# Nanobody design against a Porphyromonadaceae sorting-domain protein

The target was a secretion system C-terminal sorting domain-containing protein from a Porphyromonadaceae bacterium, possibly just one domain of it. The site lay mainly on β-strands that mixed glutamates with polar and aliphatic residues.

Target sequence: MCVAFLFSAFSVEKSEEIKFDYQDKIALSREGGTTRSGSPITVEAENTREELTLHIQNYTGAATVEISGGRTFRRVNFDVQGEAVEVINIATLRAGTYTLRVILDSETYVGILTQRQYGR

Starting nanobody: QVQLQESGGGLVQPGGSLRLSCAASGLTSSAYMMSWYRQAPGKERELVATTMSSFGKIQYADSVKGRFTISRDNAKNTVSLQMNSLKPEDTAVYYCNLLEYREGGTPDYWGQGTQVTVSS

In silico complex, binder last:
């Protein structure tokens, strides 16, 4: 399933929406080398307390997502056909920070996933 | 089960404006994409505008850029399409579509459609 996507960020004036609609943007950096800029893969990630959402564009191949921190290790594999949106349930992660790795054939993207406590 | 309800269609003169709304109920994921499609008699259904719940992504068909604006109201789970500078060629049935990204699948849902008629 592939669909085309575009975006602007959700408005911050909705300060009363502190529940599951609030999404944390995860900054991702390439690790271990850069693919040629003329073929730009884009990888974006956001999370709520319940779900981690990934958006991968301009890539075809296998993808692996790893979440690690302390004694926690989670791995999810999926295929991408030019573009994919993948959702991973993270409701069972305890509050804290985790390393998020998105592993593609030639590149790995790394960021920090923050699992919030209830009410914050 | 997601249900979609469109409203706001009608008859308008060329150069006029209409605002379509699509209300979603039954969502179980924070990751979804809402789109407006339209279908004129004898033509195939075409994408008009799309917005994603995450990542700030919005896309428009070239034929409506600068005239139509898609927006999302998370408090009401509603997507709107503000249509300005309407032309006779915008006459169509407009359909709301929602793709719900869930662990294990990506179901999509369609509204019943709302008629927009631009007539001099």
């Amino acid at each position: 399933m592939c669909v085309a996507f575009l975006f602007s960020a959700f408005s911050v004036e909705k300060s009363e929406e502190i529940k599951f609609d609030y999404q944390d943007k995860i900054a991702l950096s390439r690790e271990g080398g850069t693919t040629r800029s003329g073929s730009p893969i884009t990888v974006e990630a956001e999370n709520t307390r319940e779900e981690l959402t990934l958006h991968i564009q301009n890539y075809t191949g296998a993808a692996t997502v790893e979440i690690s921190g302390g004694r926690t290790f989670r791995r999810v594999n999926f295929d991408v056909q030019g573009e994919a949106v993948e959702v991973i349930n993270i409701a069972t992660l305890r509050a804290g920070t985790y390393t998020l790795r998105v592993i593609l054939d030639s590149e790995t993207y790394v960021g920090i996933l923050t699992q919030r406590q209830y009410g914050r | 089960q997601v249900q979609l309800q469109e409203s706001g269609g009608g008859l308008v003169q060329p150069g006029g404006s209409l605002r379509l709304s699509c209300a979603a109920s039954g969502l179980t994921s924070s990751a979804y994409m809402m789109s407006w499609y339209r279908q004129a008699p004898g033509k195939e259904r075409e994408l008009v505008a799309t917005t994603m719940s995450s990542f700030g992504k919005i896309q428009y068909a070239d034929s409506v850029k600068g005239r139509f604006t898609i927006s999302r109201d998370n408090a009401k789970n509603t997507v709107s399409l503000q249509m300005n500078s309407l032309k006779p060629e915008d006459t169509a049935v407009y359909y709301c579509n929602l793709l719900e990204y869930r662990e294990g699948g990506t179901p999509d849902y369609w509204g019943q459609g709302t008629q927009v008629t631009v007539s001099s």

Numbering is sequential along each chain, not an antibody scheme. All structures and changes in binding came from computation, not experiment. Each round mutated the parent, the best design up to that point.

## Round 1

S29→V and A31→R in CDR1 sharply decreased predicted affinity. S29 had hydrogen-bonded to target E51, and A31 had rested against target T53. The variant could not be placed reliably. Valine lacks the hydroxyl and arginine may have been too bulky, but their effects were not separated.

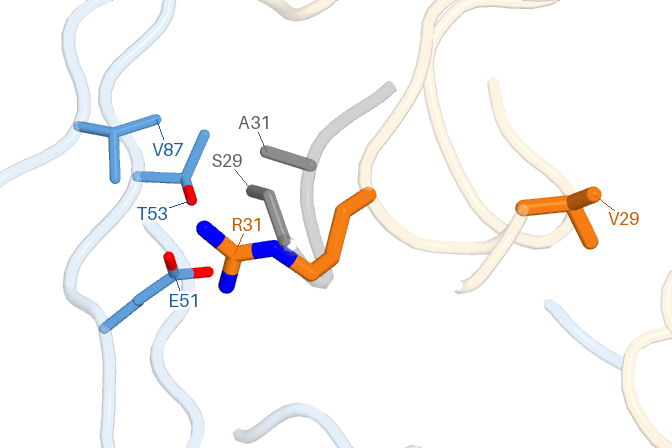
S29→V and A31→R on the parent's pose near target E51, T53 and V87, with old side chains gray, new ones orange and target residues blue. The close-ups each come from a single predicted structure, whose polar contacts are dashed; the discussion ignores those that don't recur across predictions.

## Round 2

F55→K in CDR2 scored far below the parent in predicted binding. F55 had contacted target E44, A45, E46, T53, L54 and H55, with a backbone hydrogen bond to E46. Lysine gave no dependable pose despite the nearby glutamates, suggesting that the ring's fit mattered more than complementary charge.

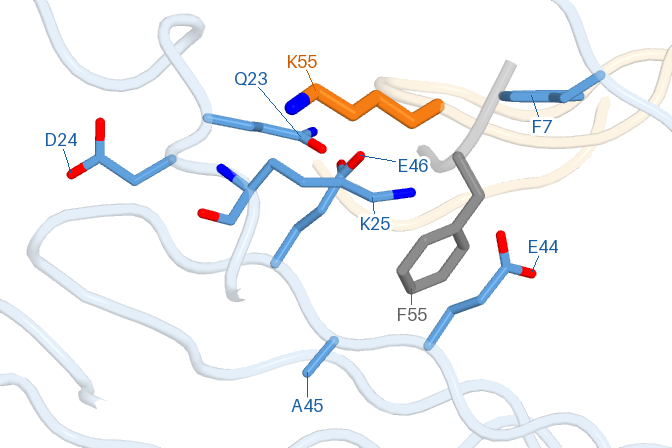
F55→K on the parent's pose near target E44, A45 and E46.

## Round 3

Y101→L in CDR3 was expected to hurt binding greatly. The tyrosine had lain against target V85, and without it the binding mode became uncertain. Leucine is hydrophobic but may have lacked the reach or flat face needed here.

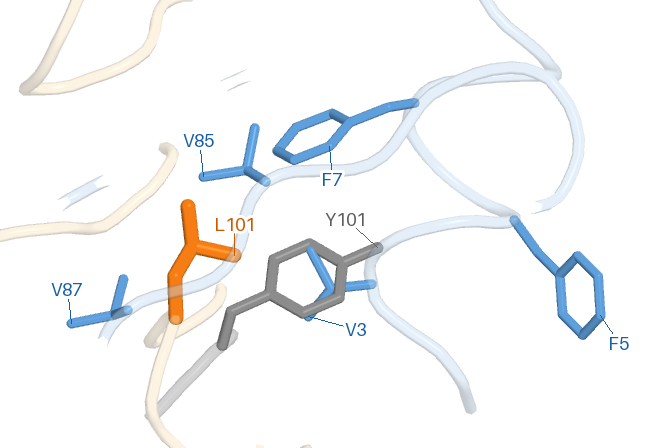
Y101→L near target F5, V85 and V87.

## Round 4

With F55→Y, predicted affinity was much lower. Tyrosine kept the ring that had spanned target E44–E46 and T53–H55, yet no reliable complex emerged. The added hydroxyl may have been hard to fit or costly to bury.

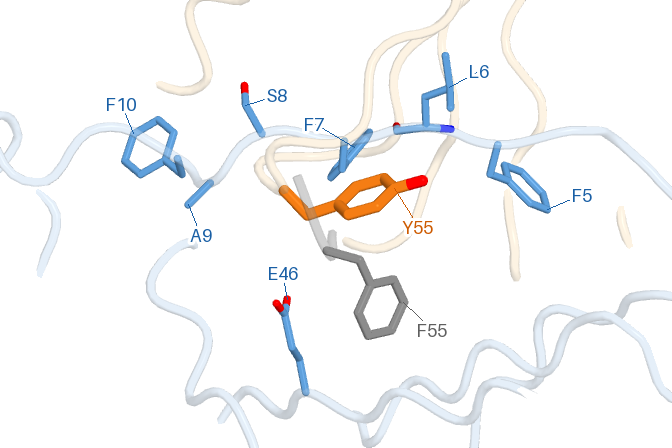
F55→Y on the parent's pose near target F7 and E46.

## Round 5

G56→L in CDR2 decreased predicted affinity. The glycine had made no persistent target contact, and the variant's placement was uncertain. Glycine may have allowed a backbone turn that positioned neighboring F55.

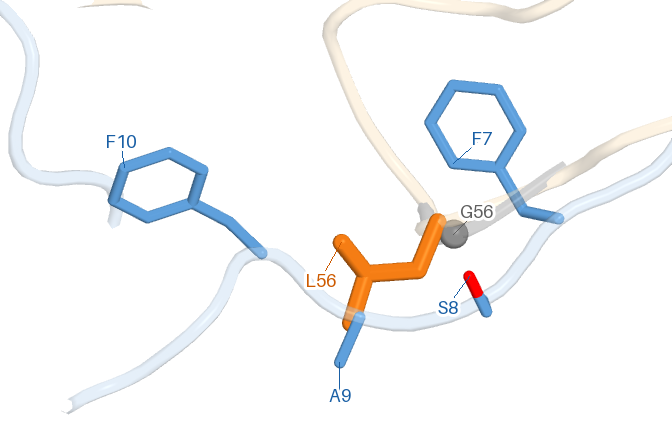
G56→L on the parent's pose near target F7–F10.

## Round 6

A31→S with M33→G scored below the parent in predicted binding. These CDR1 residues had supplied nonpolar contacts, A31 to target T53 and M33 to target V3 and F5. No trustworthy pose remained. Added polarity, lost packing or both could have been responsible.

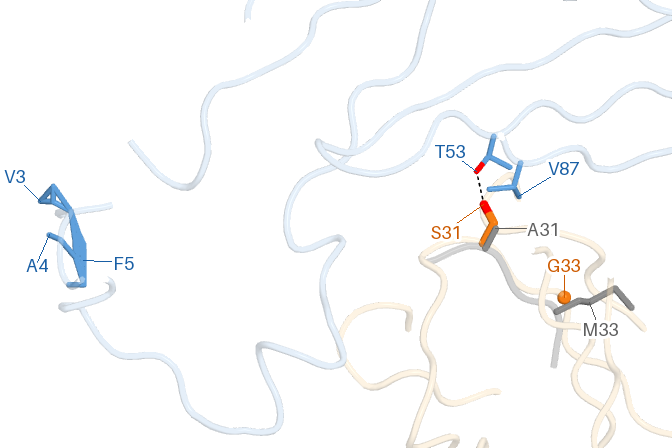
A31→S and M33→G near target V3, F5 and T53.

## Round 7

S54→G in CDR2 was expected to hurt binding. It removed the hydroxyl of a serine that had hydrogen-bonded to target Q23, and the complex became poorly defined. Losing that bond or loosening the loop were plausible causes.

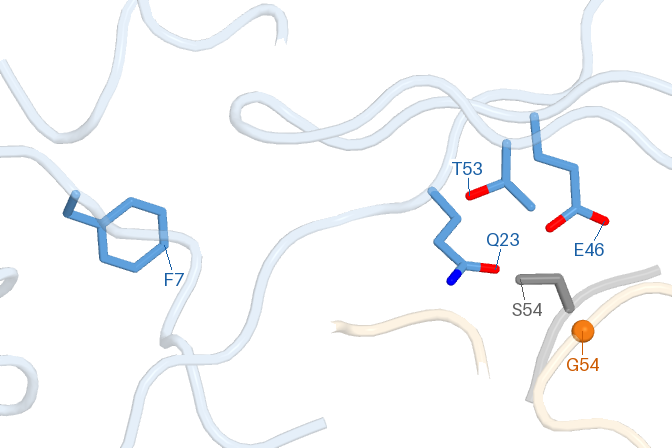
S54→G near target Q23, E46 and T53.

## Round 8

S30→Y in CDR1 increased predicted affinity, and the variant became the parent. Serine had bonded to target E51 through its side chain, and to Q23 and E51 through its backbone. In an adjusted pose, tyrosine kept the backbone bond to E51 and leaned against target T48 and E50. Its larger contact surface probably outweighed the lost bonds.

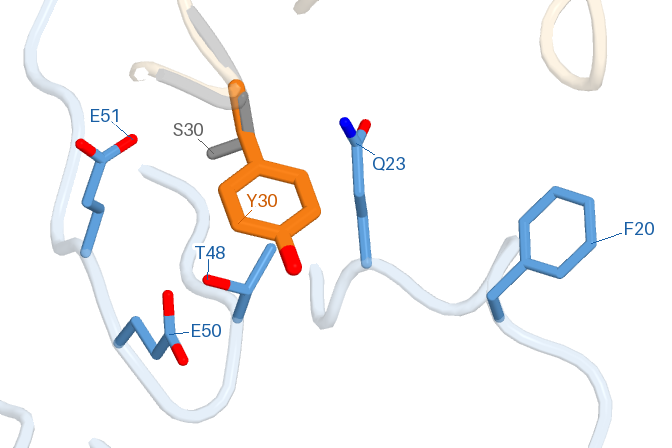
S30→Y near target T48, E50 and E51.

## Round 9

Predicted affinity fell steeply with E103→K in CDR3. The glutamate had only grazed target V87, I88 and N89, yet the charge reversal left no reliable pose. Such light contacts did not explain the size of the loss.

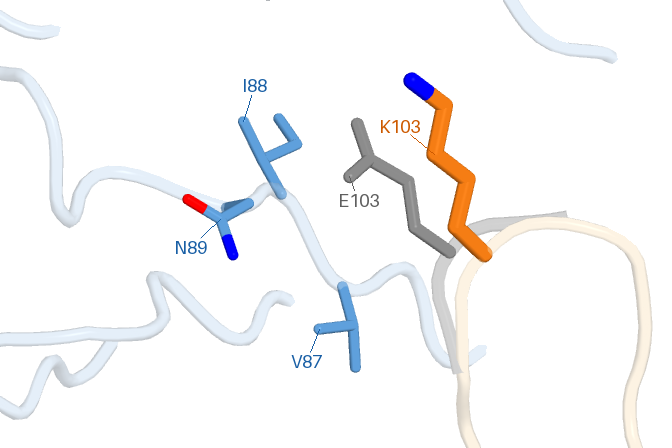
E103→K on the parent's pose near target V87, I88 and N89.

## Round 10

T28→R and M33→T in CDR1 scored above the parent in predicted binding, and both were carried forward. The nanobody repositioned, with R28 brushing target I18 and E51, where threonine had brushed only E51. M33 had already lost its starting contacts, and T33 made no lasting ones. Arginine might have suited the acidic surroundings, but neither mutation could be credited alone.

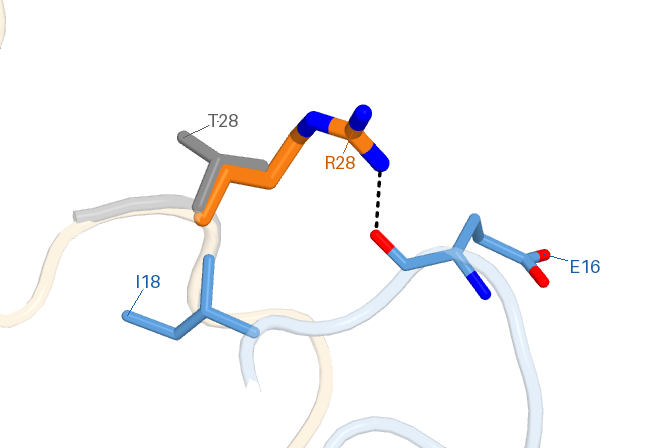
T28→R near target E16 and I18, with the old binder laid onto the new pose.

## Round 11

R28→K left predicted affinity essentially unchanged, so the parent kept arginine. The pose moved, and lysine retained the faint contact with target E51 but not I18. Either positive side chain seemed acceptable at this peripheral position.

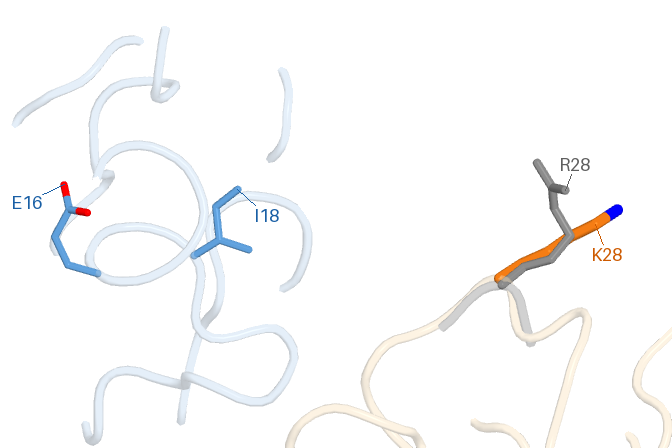
R28→K near target E16 and I18.

## Round 12

Predicted affinity was lower with Y30→I in CDR1 and S53→A in CDR2. In this parent, Y30 had contacted target I18, K19, F20, T48 and E50 and hydrogen-bonded to the K19 backbone, while its own backbone bonded to E51. In the altered pose, isoleucine reached only Q23 and T48. Position 53 also lost a backbone bond to target Q23, so either mutation could have contributed.

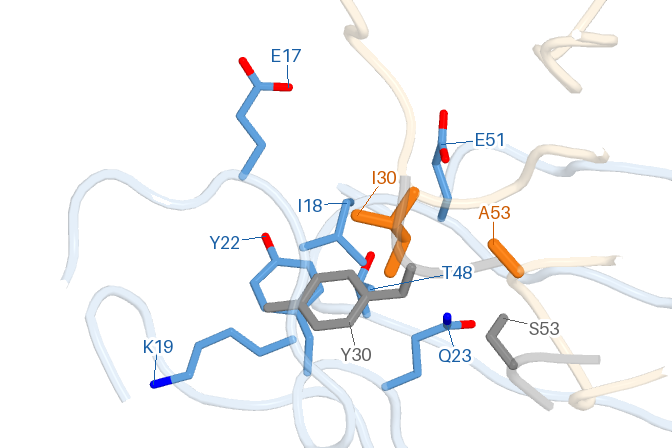
Y30→I and S53→A near target I18, K19, Q23, T48 and E51.

## Round 13

Y32→L in CDR1 was expected to hurt binding severely. Y32 had no consistent target contact, yet the variant could not be positioned with confidence. The contacts offered no explanation, though the ring may have supported the binding loops.

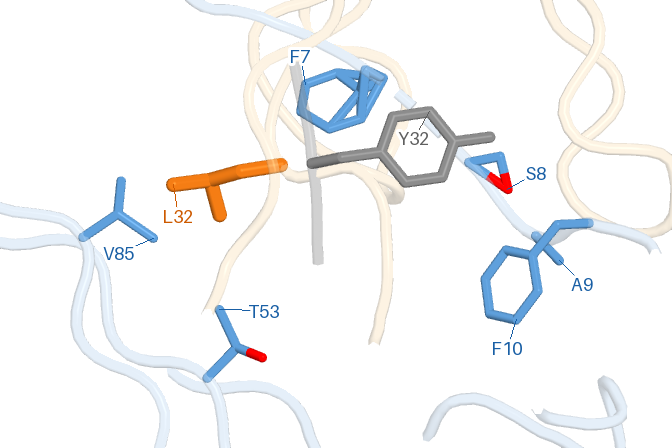
Y32→L on the parent's pose near target F7, T53 and V85.

## Round 14

G105→T in CDR3 was expected to help binding, and it joined the parent. Neither residue held a stable contact with the target. The nanobody settled differently, and its Y30 lost contact with target F20. The contacts did not account for the gain, but threonine may have stiffened CDR3 in a useful shape.

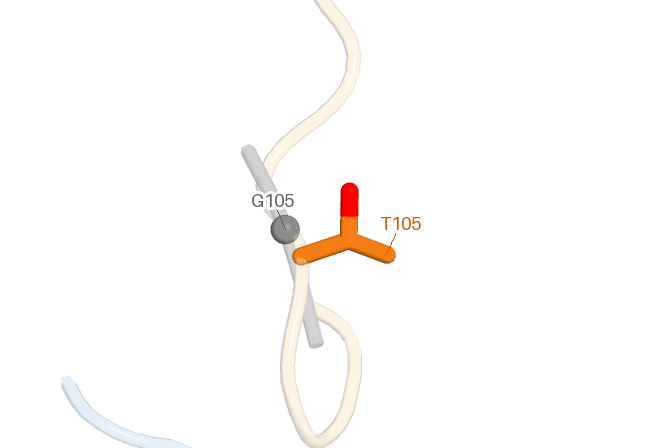
G105→T, with no target residue close enough to be drawn.

## Round 15

S29→D with F55→L greatly decreased predicted affinity. Aspartate put a negative charge where serine had bonded to target E51, while leucine removed the ring lying across target E44–E46 and T53–H55. No credible pose was found. Repulsion and poorer packing were both plausible but were not tested separately.

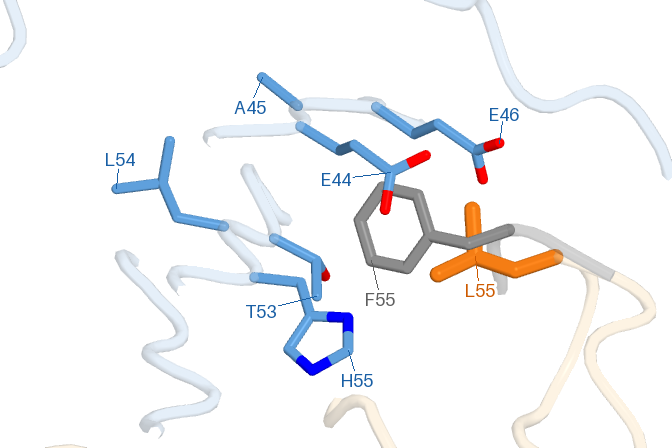
F55→L on the parent's pose near target E44–E46 and T53–H55.

## Round 16

E103→L scored far below the parent in predicted binding. E103 had by now nestled against target I88 and N89 and hydrogen-bonded to the N89 backbone, whereas leucine merely skimmed V87. As the complex rearranged, binder K57 lost target H55, although binder Y30 regained I18, K19 and F20. Neither leucine nor the earlier lysine can accept a side-chain hydrogen bond, suggesting that the carboxylate helped position CDR3.

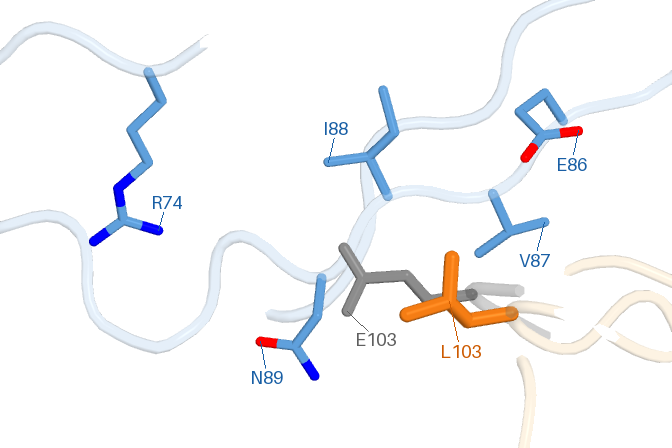
E103→L near target V87, I88 and N89.

## The best design

The round 14 design was the best overall, carrying T28→R, S30→Y, M33→T and G105→T. Its predicted affinity was far higher than the starting nanobody's, and its interface was modelled with moderate confidence.

Final nanobody: QVQLQESGGGLVQPGGSLRLSCAASGLRSYAYTMSWYRQAPGKERELVATTMSSFGKIQYADSVKGRFTISRDNAKNTVSLQMNSLKPEDTAVYYCNLLEYREGTTPDYWGQGTQVTVSS

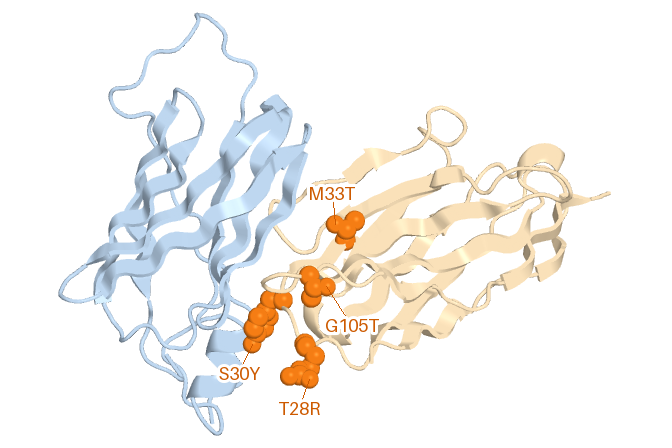
The final complex, with the target pale blue, the binder pale orange and side chains that differ from the start as orange spheres.

## What the predictions favor

The predictions favor three aromatic contacts from the binder: F55 across target E44–E46 and T53–H55, Y30 against T48 and E50, and Y101 against V85. Position 55 appears especially selective, disfavoring both lysine and tyrosine. Leucine is a poor substitute at 101.

Around these, the model favors polar partners: binder S29 for target E51, and E103, rather than lysine or leucine, for the N89 backbone. Binder K57 forms a salt bridge with target E44 and joins M52 against H55, though neither was mutated. Small A31 fits against target T53, but like S29 it was changed only in pairs.

Away from the main contacts, arginine and lysine serve about equally at binder position 28, and threonine is preferred to glycine at 105. The predictions argue against trimming S54 to glycine or putting leucine at G56 or Y32. They also caution against adding positive charge simply because the site is acidic: a well-fitted ring appears to count for more.